# Fitting a minibinder to the loops and pocket of an adenylyltransferase

A phenylalanine on one of the target's loops was the landmark of this site, and side chains from two helices of the starting binder gathered around it. Nearby, a binder loop reached into a pocket lined by strands and polar residues. The target was a probable nicotinate-nucleotide adenylyltransferase from unclassified Flavobacteriaceae, and the binder was 63 residues long.

Target sequence: MKNVGLFFGSFNPIHFGHLAVAEFFNQQSELEEVWMVISPQNPFKNQDELMENHHRLAMVELAIENNPKFKTCIEEFNLPKPNYTIDTLQHMETKYPDHQFTLLLGEDNVAYFDGWRDYEQILDDFQIYVYPRSESEKIKSEFLNHPKIKFFHASLLEVSGTKIRETIKNKKSLSDLIPTSVQDYIQKNNPYS

Starting binder: QTVDELIDDLSDDELRRIVSQTSYGADPDSDSDFDSDSVKAFLKDNAEEYADFFPEEISRLVQ

Structure prediction before any mutation:
């Protein structure tokens, strides 16, 4: 069985905060690969701020092109909406029977995990690895001690997609926020203007 | 109170629980990208279709 972490995100755009999480789990866990699962359009999000799927995919591909342990995953693009994570996980299990998938979540994601569709089935069938966030979240005690949920301790970068999009609008330097290849893509294609 | 008024009264925490039912809930930028006005507007326009997303009190009134 190949051990793979699934790292869901809009990646709008992908940034060093994302890459730091992926690298952390690749170095500090048994995961052999981390797959960047690109979320399609989300009906609950302001569409003016979410770049088209092909732009976000291109930027992720550029950001990870030199790391053979990171992969893109666009399986959600063709799944029925709304994209429930349980449906994606079950689809991945069926399509990749020789893979063992682990869901990668931040502490802020885990705080709302009991509201996820079929979250108990997710815990029955999958492991969850949790990376720390800069703000403490109130997490249910049942998750803090759950045998399928492993909390990791790390110092991770404070970068967000909102910060990057604001930096672009204010014409400030992106050099500490995103890879050069992603910066060049944004400059050439101007997807956030 | 109407359903629209009940939706308007939902807290940011309650709205975040609603959106977390999709793959948005796993997004590392979900907290910083959250827009309560967009979520409320969508829910008002689609309340019957997404009745199961609401807290039980509102869900019963929509259905």
């Amino acid at each position: 069985m190949k051990n793979v972490g699934l790292f869901f995100g809009s990646f709008n755009p992908i940034h060093f905060g994302h890459l730091a999480v992926a690298e952390f789990f690749n170095q500090q866990s048994e995961l052999e690969e981390v797959w960047m699962v690109i979320s399609p359009q989300n009906p609950f999000k302001n569409q003016d701020e979410l770049m088209e799927n092909h732009h976000r995919l291109a930027m992720v591909e550029l950001a990870i092109e030199n790391n053979p342990k990171f992969k893109t995953c666009i399986e959600e693009f063709n799944l029925p909406k709304p994209n429930y994570t349980i449906d994606t996980l079950q689809h991945m299990e069926t399509k990749y029977p020789d893979h063992q998938f682990t869901l990668l979540l931040g502490e802020d994601n885990v705080a709302y995990f009991d509201g996820w569709r079929d979250y108990e089935q997710i815990l029955d069938d999958f492991q969850i690895y949790v990376y720390p966030r800069s703000e403490s979240e109130k997490i249910k005690s049942e998750f803090l001690n759950h045998p399928k949920i492993k909390f990791f301790h790390a110092s991770l970068l404070e970068v967000s997609g909102t910060k990057i999009r604001e930096t672009i609008k204010n014409k400030k330097s992106l050099s500490d926020l995103i890879p050069t290849s992603v910066q060049d893509y944004i400059q050439k294609n101007n997807p956030y203007s | 109170q109407t359903v629209d008024e009940l939706i308007d009264d939902l807290s940011d925490d309650e709205l975040r629980r609603i959106v977390s039912q999709t793959s948005y809930g796993a997004d590392p930028d979900s907290d910083s990208d959250f827009d309560s006005d967009s979520v409320k507007a969508f829910l008002k326009d689609n309340a019957e279709e997404y009745a199961d997303f609401f807290p039980e009190e509102i869900s019963r009134l929509v259905q």

Every structure and outcome here was predicted by computer, with no experimental check. In each round, a script made substitutions in the best binder so far, the incumbent, and the variant was compared with it.

## The Phe44 patch and the pocket entrance

Round 1 changed Phe53 to Met in the binder's last helix, where the ring had packed against the target's Phe44, Pro82 and Tyr84. The substitution was predicted to strengthen binding and was kept. Methionine held on to Pro82 and Tyr84, while binder Thr22 gained contact with target Asn83, and binder Tyr50 with Pro82. A flexible hydrophobic chain may have let its neighbours settle closer.

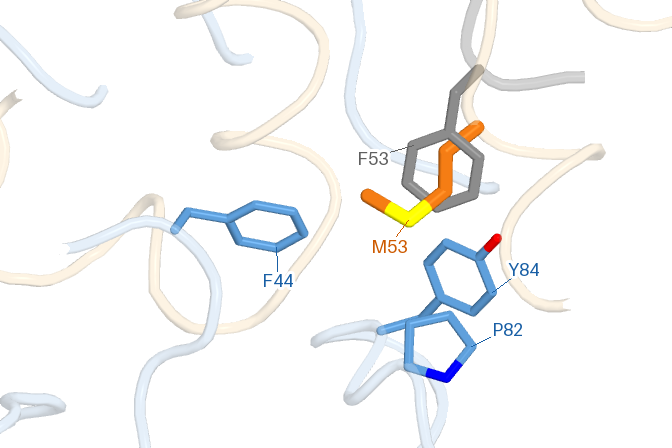
Phe53 to Met beside target Phe44, Pro82 and Tyr84, with the old side chain in gray, the new one in orange and target residues in blue. The close-ups each come from a single predicted structure, whose polar contacts are dashed; the text goes by what most predictions agree on, which may be fewer bonds.

Round 2 tried Ser23 to Gly in the binder's loop. The serine had packed on target Phe8 and hydrogen-bonded to Glu76, with its backbone bonding to Asn83 and Thr85. The result was a predicted loss, so serine stayed. Glycine only grazed Thr85, and binder Ala26 lost contact with Phe8. Removing the side chain probably loosened the loop.

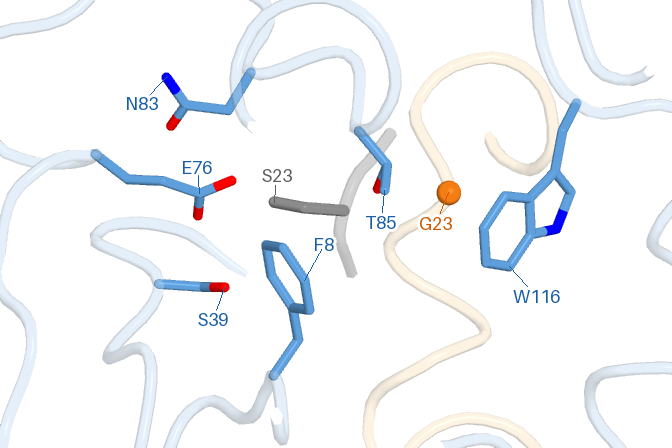
Ser23 to Gly, with target Phe8, Glu76, Asn83 and Thr85.

## Around Tyr112, and back along the loop

Round 3 combined Arg16 to Lys with Asp31 to Met. The arginine, in the binder's second helix, had rested on target Tyr112, and the aspartate, in its third, had sat close to the like charge of target Asp108. The pair was expected to enhance affinity, and both were carried forward. Lysine still packed on Tyr112, and methionine lay against Asp108 and Tyr112. Trading repulsion for packing was a plausible cause, though this round could not separate the substitutions.

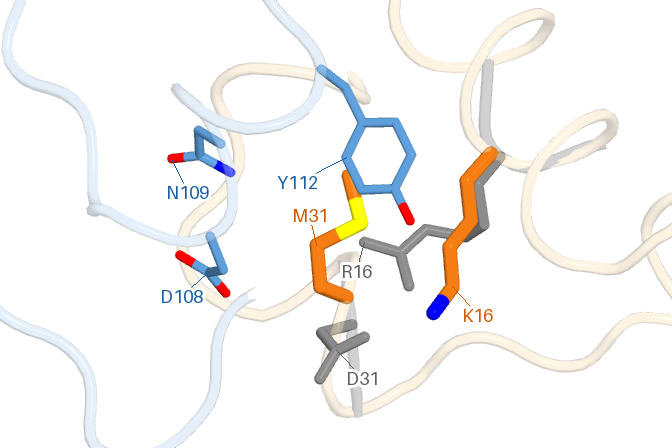
Asp31 to Met and Arg16 to Lys, with target Asp108, Asn109 and Tyr112.

In round 4, the loop took Thr22 to Ser and Ser23 to Arg. Thr22 had only brushed the target stretch from Pro82 to Thr85, while Ser23 had engaged Phe8, Glu76 and Asn83. Binding was predicted to weaken, and neither was kept. Ser22 remained peripheral, but Arg23 packed widely and formed a salt bridge with Glu76. Further along, binder Pro28 and Asp29 lost contacts with target His18 and His15, respectively. The arginine may have displaced the loop, although either substitution could have contributed.

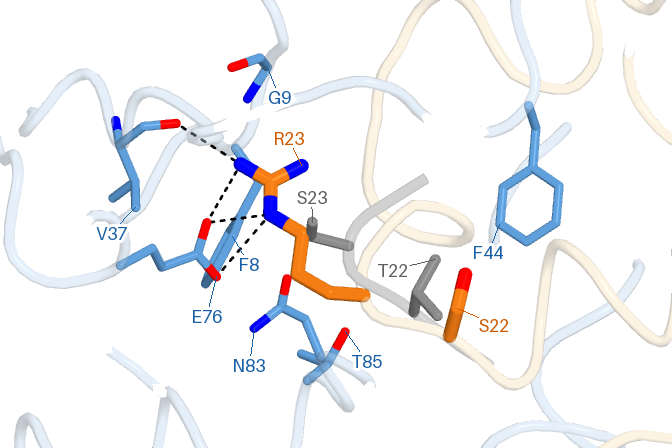
Ser23 to Arg and Thr22 to Ser, with target Phe8, Val37, Glu76 and Asn83.

Round 5 changed Arg17 to Tyr in the second helix, where arginine had packed on target Tyr112 and formed a salt bridge with Asp114. Predicted affinity was essentially unchanged, and the incumbent stood. Tyrosine spread over Tyr112, Asp114 and Gly115 and hydrogen-bonded to Asp114 and Lys140, apparently an even trade for the charge pair.

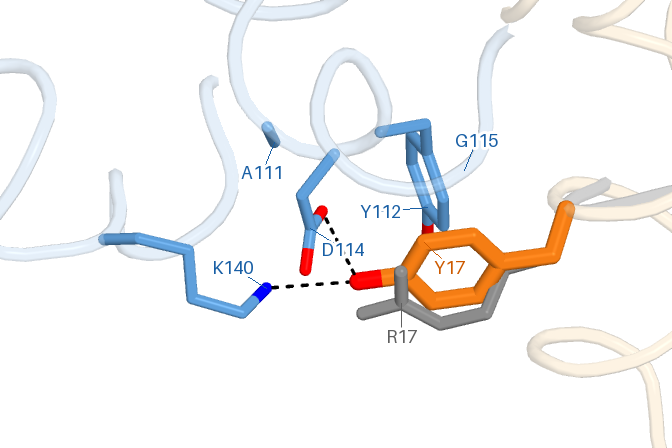
Arg17 to Tyr, with target Tyr112, Asp114, Gly115 and Lys140.

## The strand in the pocket and the helices outside it

Round 6 paired Arg17 to Tyr with Pro28 to Ser. Arg17 still had its contacts with target Tyr112 and Asp114. Pro28, in the loop, had packed on target Phe7 and His18, its backbone bonding to Arg133. Together they gave a predicted gain, and the variant became the incumbent. Tyr17 sat much as in round 5, while Ser28 stayed against Phe7 and bonded to the backbone of target Phe8 through both its backbone and its hydroxyl. Binder Ser23 lost its bond to Glu76.

Since tyrosine alone had made little difference, the serine was the likelier source of the gain. Proline lacks a backbone NH, so replacing it supplied a donor beside the target's strand.

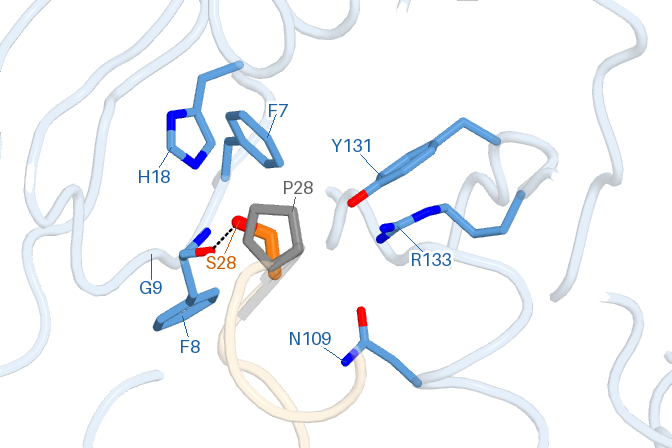
Pro28 to Ser, with target Phe7, Phe8, His18 and Arg133.

Round 7 made Asp33 to Asn and Tyr50 to Arg. Asp33, in the third helix, had hydrogen-bonded to target Thr162, and Tyr50, in the last, had packed on Phe44. This variant was expected to reduce affinity sharply and was dropped. It could not be placed reliably on the target, leaving no new contacts to read. Losing an acid near target Lys45 and Arg165 could have hurt, as could putting a charge against Phe44.

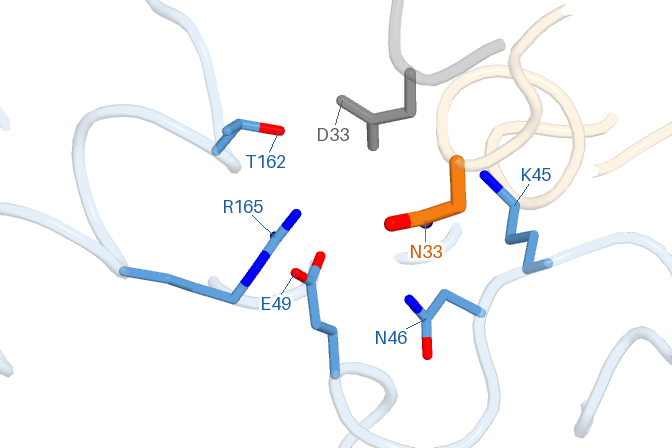
Asp33 to Asn, with the variant laid onto the earlier design's pose near target Lys45, Thr162 and Arg165.

## Between Tyr112, Trp116 and Phe44

Round 8 brought Ser20 to Leu and Met31 to Gln. Ser20, in the second helix, had lightly touched target Tyr112, Gly115 and Trp116, and Met31 had packed on Asp108 and Tyr112. A large predicted loss ruled the pair out. Leucine reached target Phe44 and Tyr112, and glutamine kept methionine's partners while bonding to the backbone of Asp108. Binder Phe42, however, came off Phe44. Crowding at position 20 or added polarity at 31 might have been responsible.

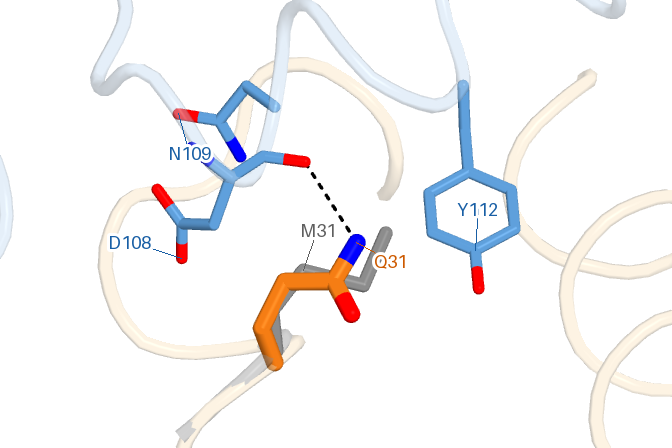
Met31 to Gln, with target Asp108, Asn109 and Tyr112.

Round 9 tested Lys16 to Pro with Asp27 to Lys. Lys16 had lain on target Tyr112. Asp27, in the pocket, had packed on Gly9 and Ser10 and hydrogen-bonded to Ser10, Ser39 and Asn109. The pair was predicted to weaken binding severely and was discarded. Proline still touched Tyr112, but Lys27 abandoned the aspartate's partners for target Glu76, Asn83 and Thr85. Its new salt bridge may have been poor compensation, and proline may also have strained the helix.

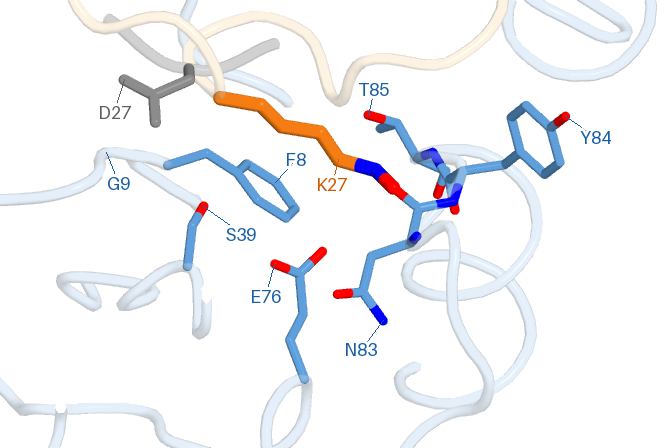
Asp27 to Lys, with target Gly9, Ser39, Glu76, Asn83 and Thr85.

Round 10 made a single substitution, Ser20 to Ala, at the position skimming target Tyr112, Gly115 and Trp116. Expected affinity hardly moved, so serine remained. Alanine made the same glancing contacts, suggesting that the hydroxyl contributed little.

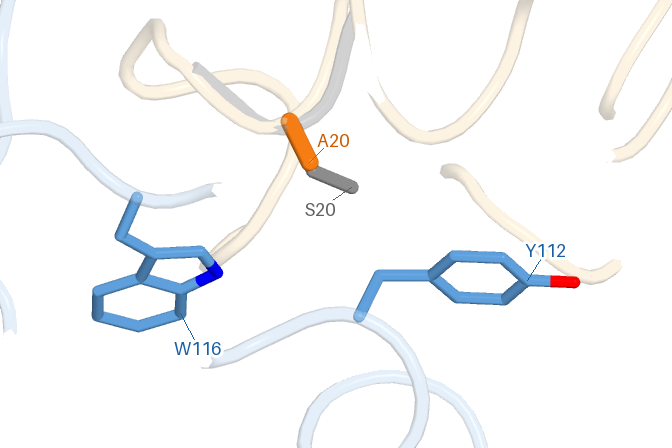
Ser20 to Ala, with target Tyr112 and Trp116.

Round 11 changed Thr22 to Leu, where the loop had just brushed target Phe44, Pro82, Asn83 and Tyr84. The predicted loss was large, and threonine was retained. Leucine packed on target Pro43, Pro82 and Tyr84, but binder Asp27 and Asp29 each lost an interaction with target Ser10. Extra bulk at the entrance may have shifted the loop deeper in the pocket.

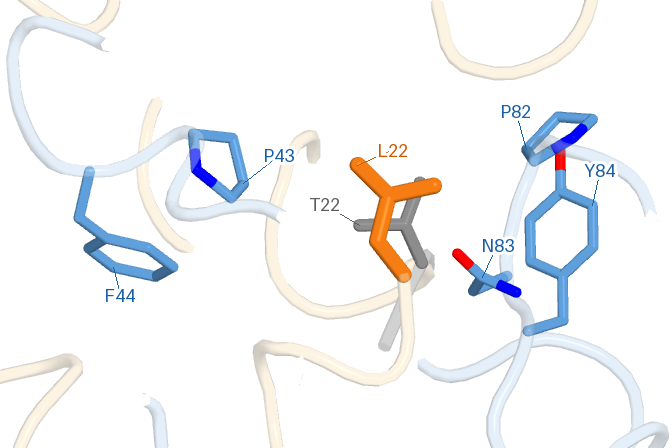
Thr22 to Leu, with target Pro43, Pro82 and Tyr84.

Round 12 tried Ser20 to Trp, again replacing light contacts with target Tyr112, Gly115 and Trp116. It was expected to reduce affinity greatly and was set aside. Tryptophan packed on target Phe44 and Tyr112, and its backbone bonded to Trp116. These contacts did not explain the loss, though so large a ring may have been hard to accommodate.

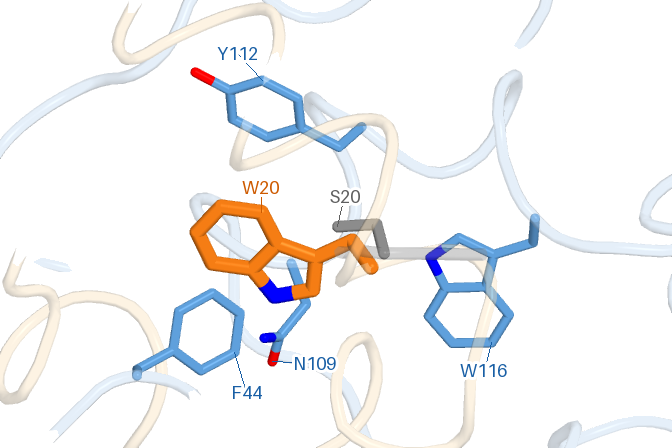
Ser20 to Trp, with target Phe44, Tyr112 and Trp116.

## The helices facing the aromatic residues

Round 13 joined Lys16 to Arg with Leu43 to Glu. Lys16 had packed on target Tyr112, and Leu43, in the binder's last helix, on Phe44. Binding was predicted to weaken drastically, and the incumbent stayed. No dependable bound arrangement emerged. Earlier designs had accommodated Arg16, so suspicion fell on the glutamate, which put a charge into a hydrophobic cluster.

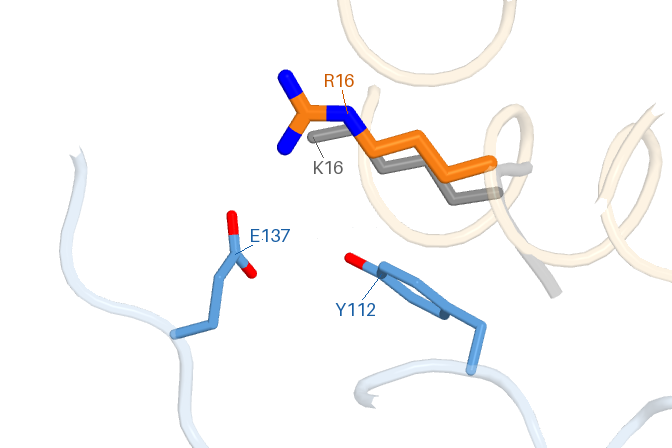
Lys16 to Arg, with target Tyr112 and Glu137.

Round 14 made Tyr17 to Arg and Val19 to Pro, both in the second helix. Tyr17 had covered target Tyr112, Asp114 and Gly115, and Val19 had packed on Phe44. With no clear predicted gain or loss, neither was adopted. Arginine restored the salt bridge to Asp114, and proline kept the Phe44 contact. Its compact, nonpolar ring seemed an adequate stand-in for valine near the helix's end.

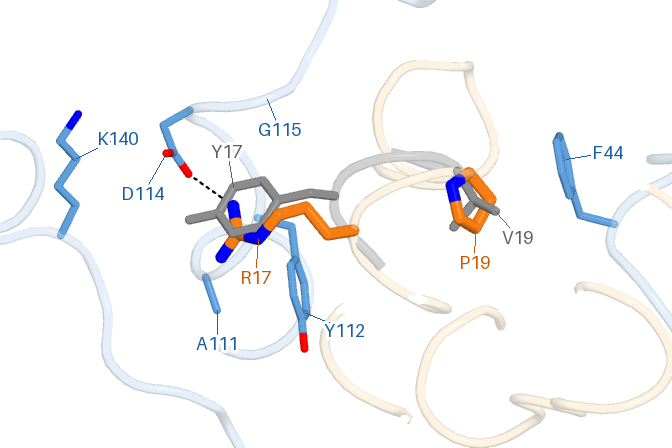
Tyr17 to Arg and Val19 to Pro, with target Phe44, Tyr112 and Asp114.

Round 15 changed Ser20 to Asn at the spot bordering target Tyr112, Gly115 and Trp116. This was expected to reduce affinity and was not kept. Asparagine packed on Tyr112 without finding a hydrogen bond to the target. Alongside alanine and tryptophan, it pointed to a size limit: the larger the replacement, the worse the prediction.

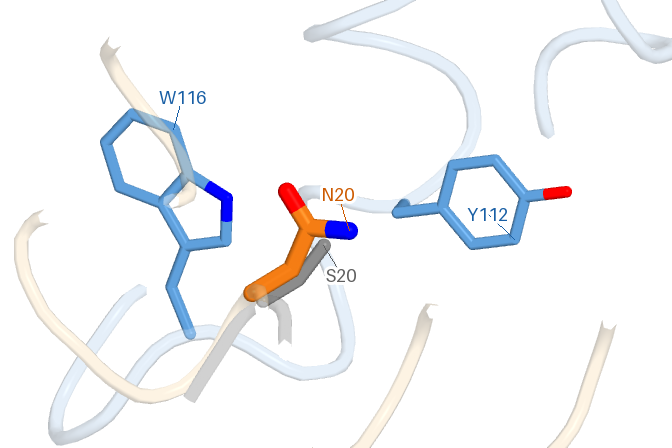
Ser20 to Asn, with target Tyr112 and Trp116.

## The loop and helix beside Asp108 and Asn109

Round 16 coupled Ser20 to Asp with Gly25 to Val. Ser20 had sat loosely by target Tyr112, Gly115 and Trp116, while the backbone of Gly25 had bonded to Asn109. The outcome was a steep predicted loss, and both were rejected. The binder's position on the target became uncertain. Aspartate added size and charge beside aromatic rings, and valine may have blocked a loop shape available to glycine, so either could have mattered.

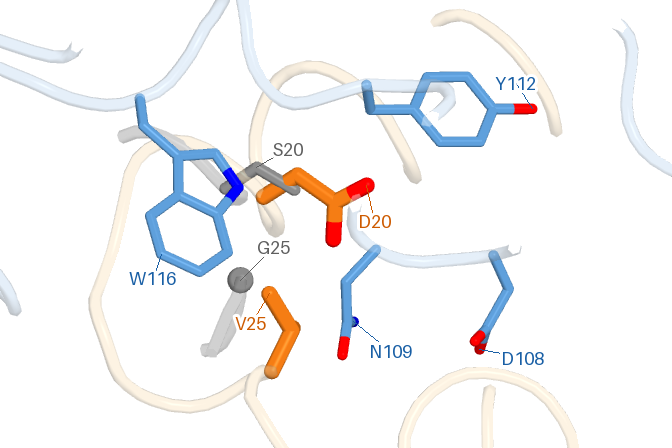
Gly25 to Val and Ser20 to Asp, with target Asp108, Asn109, Tyr112 and Trp116.

Round 17 introduced Ala26 to Ile and Ser32 to Asn. Ala26, in the loop, had nestled against target Phe8, Thr85 and Trp116. Ser32, in the third helix, had only grazed Asp108 and Arg133. The variant was predicted to weaken binding substantially and went no further. Isoleucine additionally reached target Leu105, and asparagine found no lasting partner. The binder shifted, and its Asp27 lost the bond to target Ser39. An overfilled pocket was a reasonable guess, though isoleucine was never tested alone.

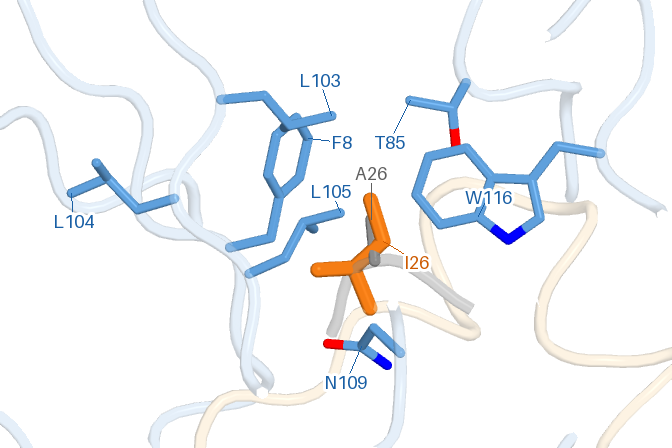
Ala26 to Ile, with target Phe8, Thr85, Leu105 and Trp116.

Round 18 changed Met31 to Asp, replacing the side chain that had packed on target Asp108 and Tyr112. This reversion produced a large predicted loss, so methionine stayed. Aspartate lost the Tyr112 contact and again faced the negative charge of Asp108. That supported position 31 as the main source of the gain in round 3.

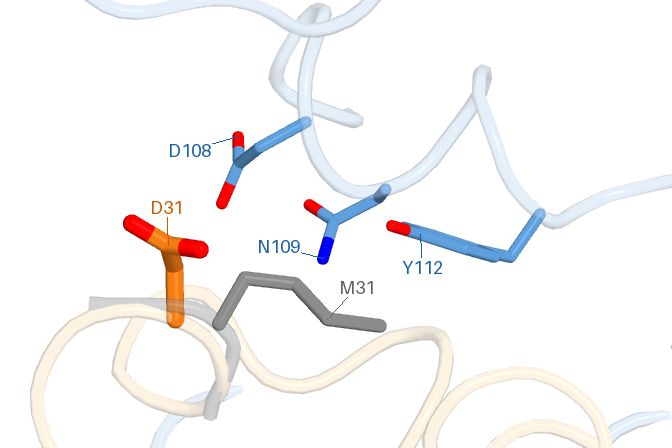
Met31 to Asp, with target Asp108, Asn109 and Tyr112.

## What the site asked of a binder

The best design was the incumbent from round 6, carrying Arg16 to Lys, Arg17 to Tyr, Pro28 to Ser, Asp31 to Met and Phe53 to Met. Its interface was modelled with confidence, and it was predicted to bind far more strongly than the starting binder.

Final binder: QTVDELIDDLSDDELKYIVSQTSYGADSDSMSDFDSDSVKAFLKDNAEEYADMFPEEISRLVQ

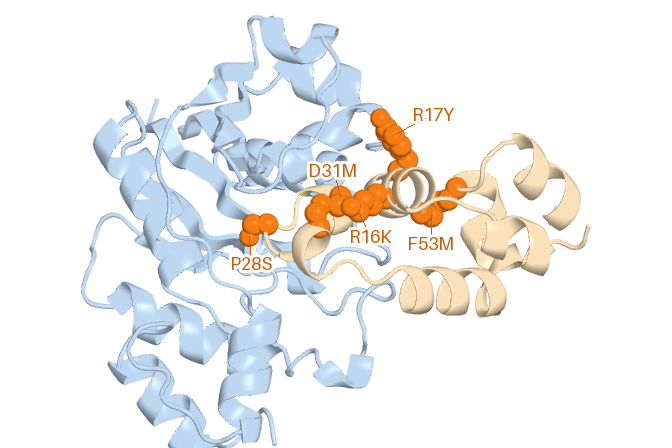
The final complex, with the target in pale blue, the binder in pale orange and side chains that differ from the start as orange spheres.

The predictions favored a hydrophobic cradle for target Phe44, formed in the final model by binder Val19, Tyr24, Val39, Phe42, Leu43, Tyr50 and Met53. Around target Tyr112, they favored methionine over an acid at binder position 31, accommodated lysine or arginine at 16, and treated tyrosine and arginine about equally at 17.

In the pocket, they favored short side chains and backbone hydrogen bonds: binder Ser23 against target Asn83, Gly25 against Asn109, and Ala26 and Ser28 against Phe8. Binder Asp27 and Asp29 supplied acceptors around target Ser10, and Asp33 reached Thr162, although none of these acids was varied alone.

The clearest things to avoid were anything larger than serine or alanine at binder position 20, bulk at 22, glycine at 23 and negative charge at 31. Paired substitutions also cautioned against charge beside target Phe44 and larger residues at binder positions 23 and 25 to 27. Added contacts often accompanied weaker predicted binding, and the predictions generally favored side chains that left the loop seated in its pocket.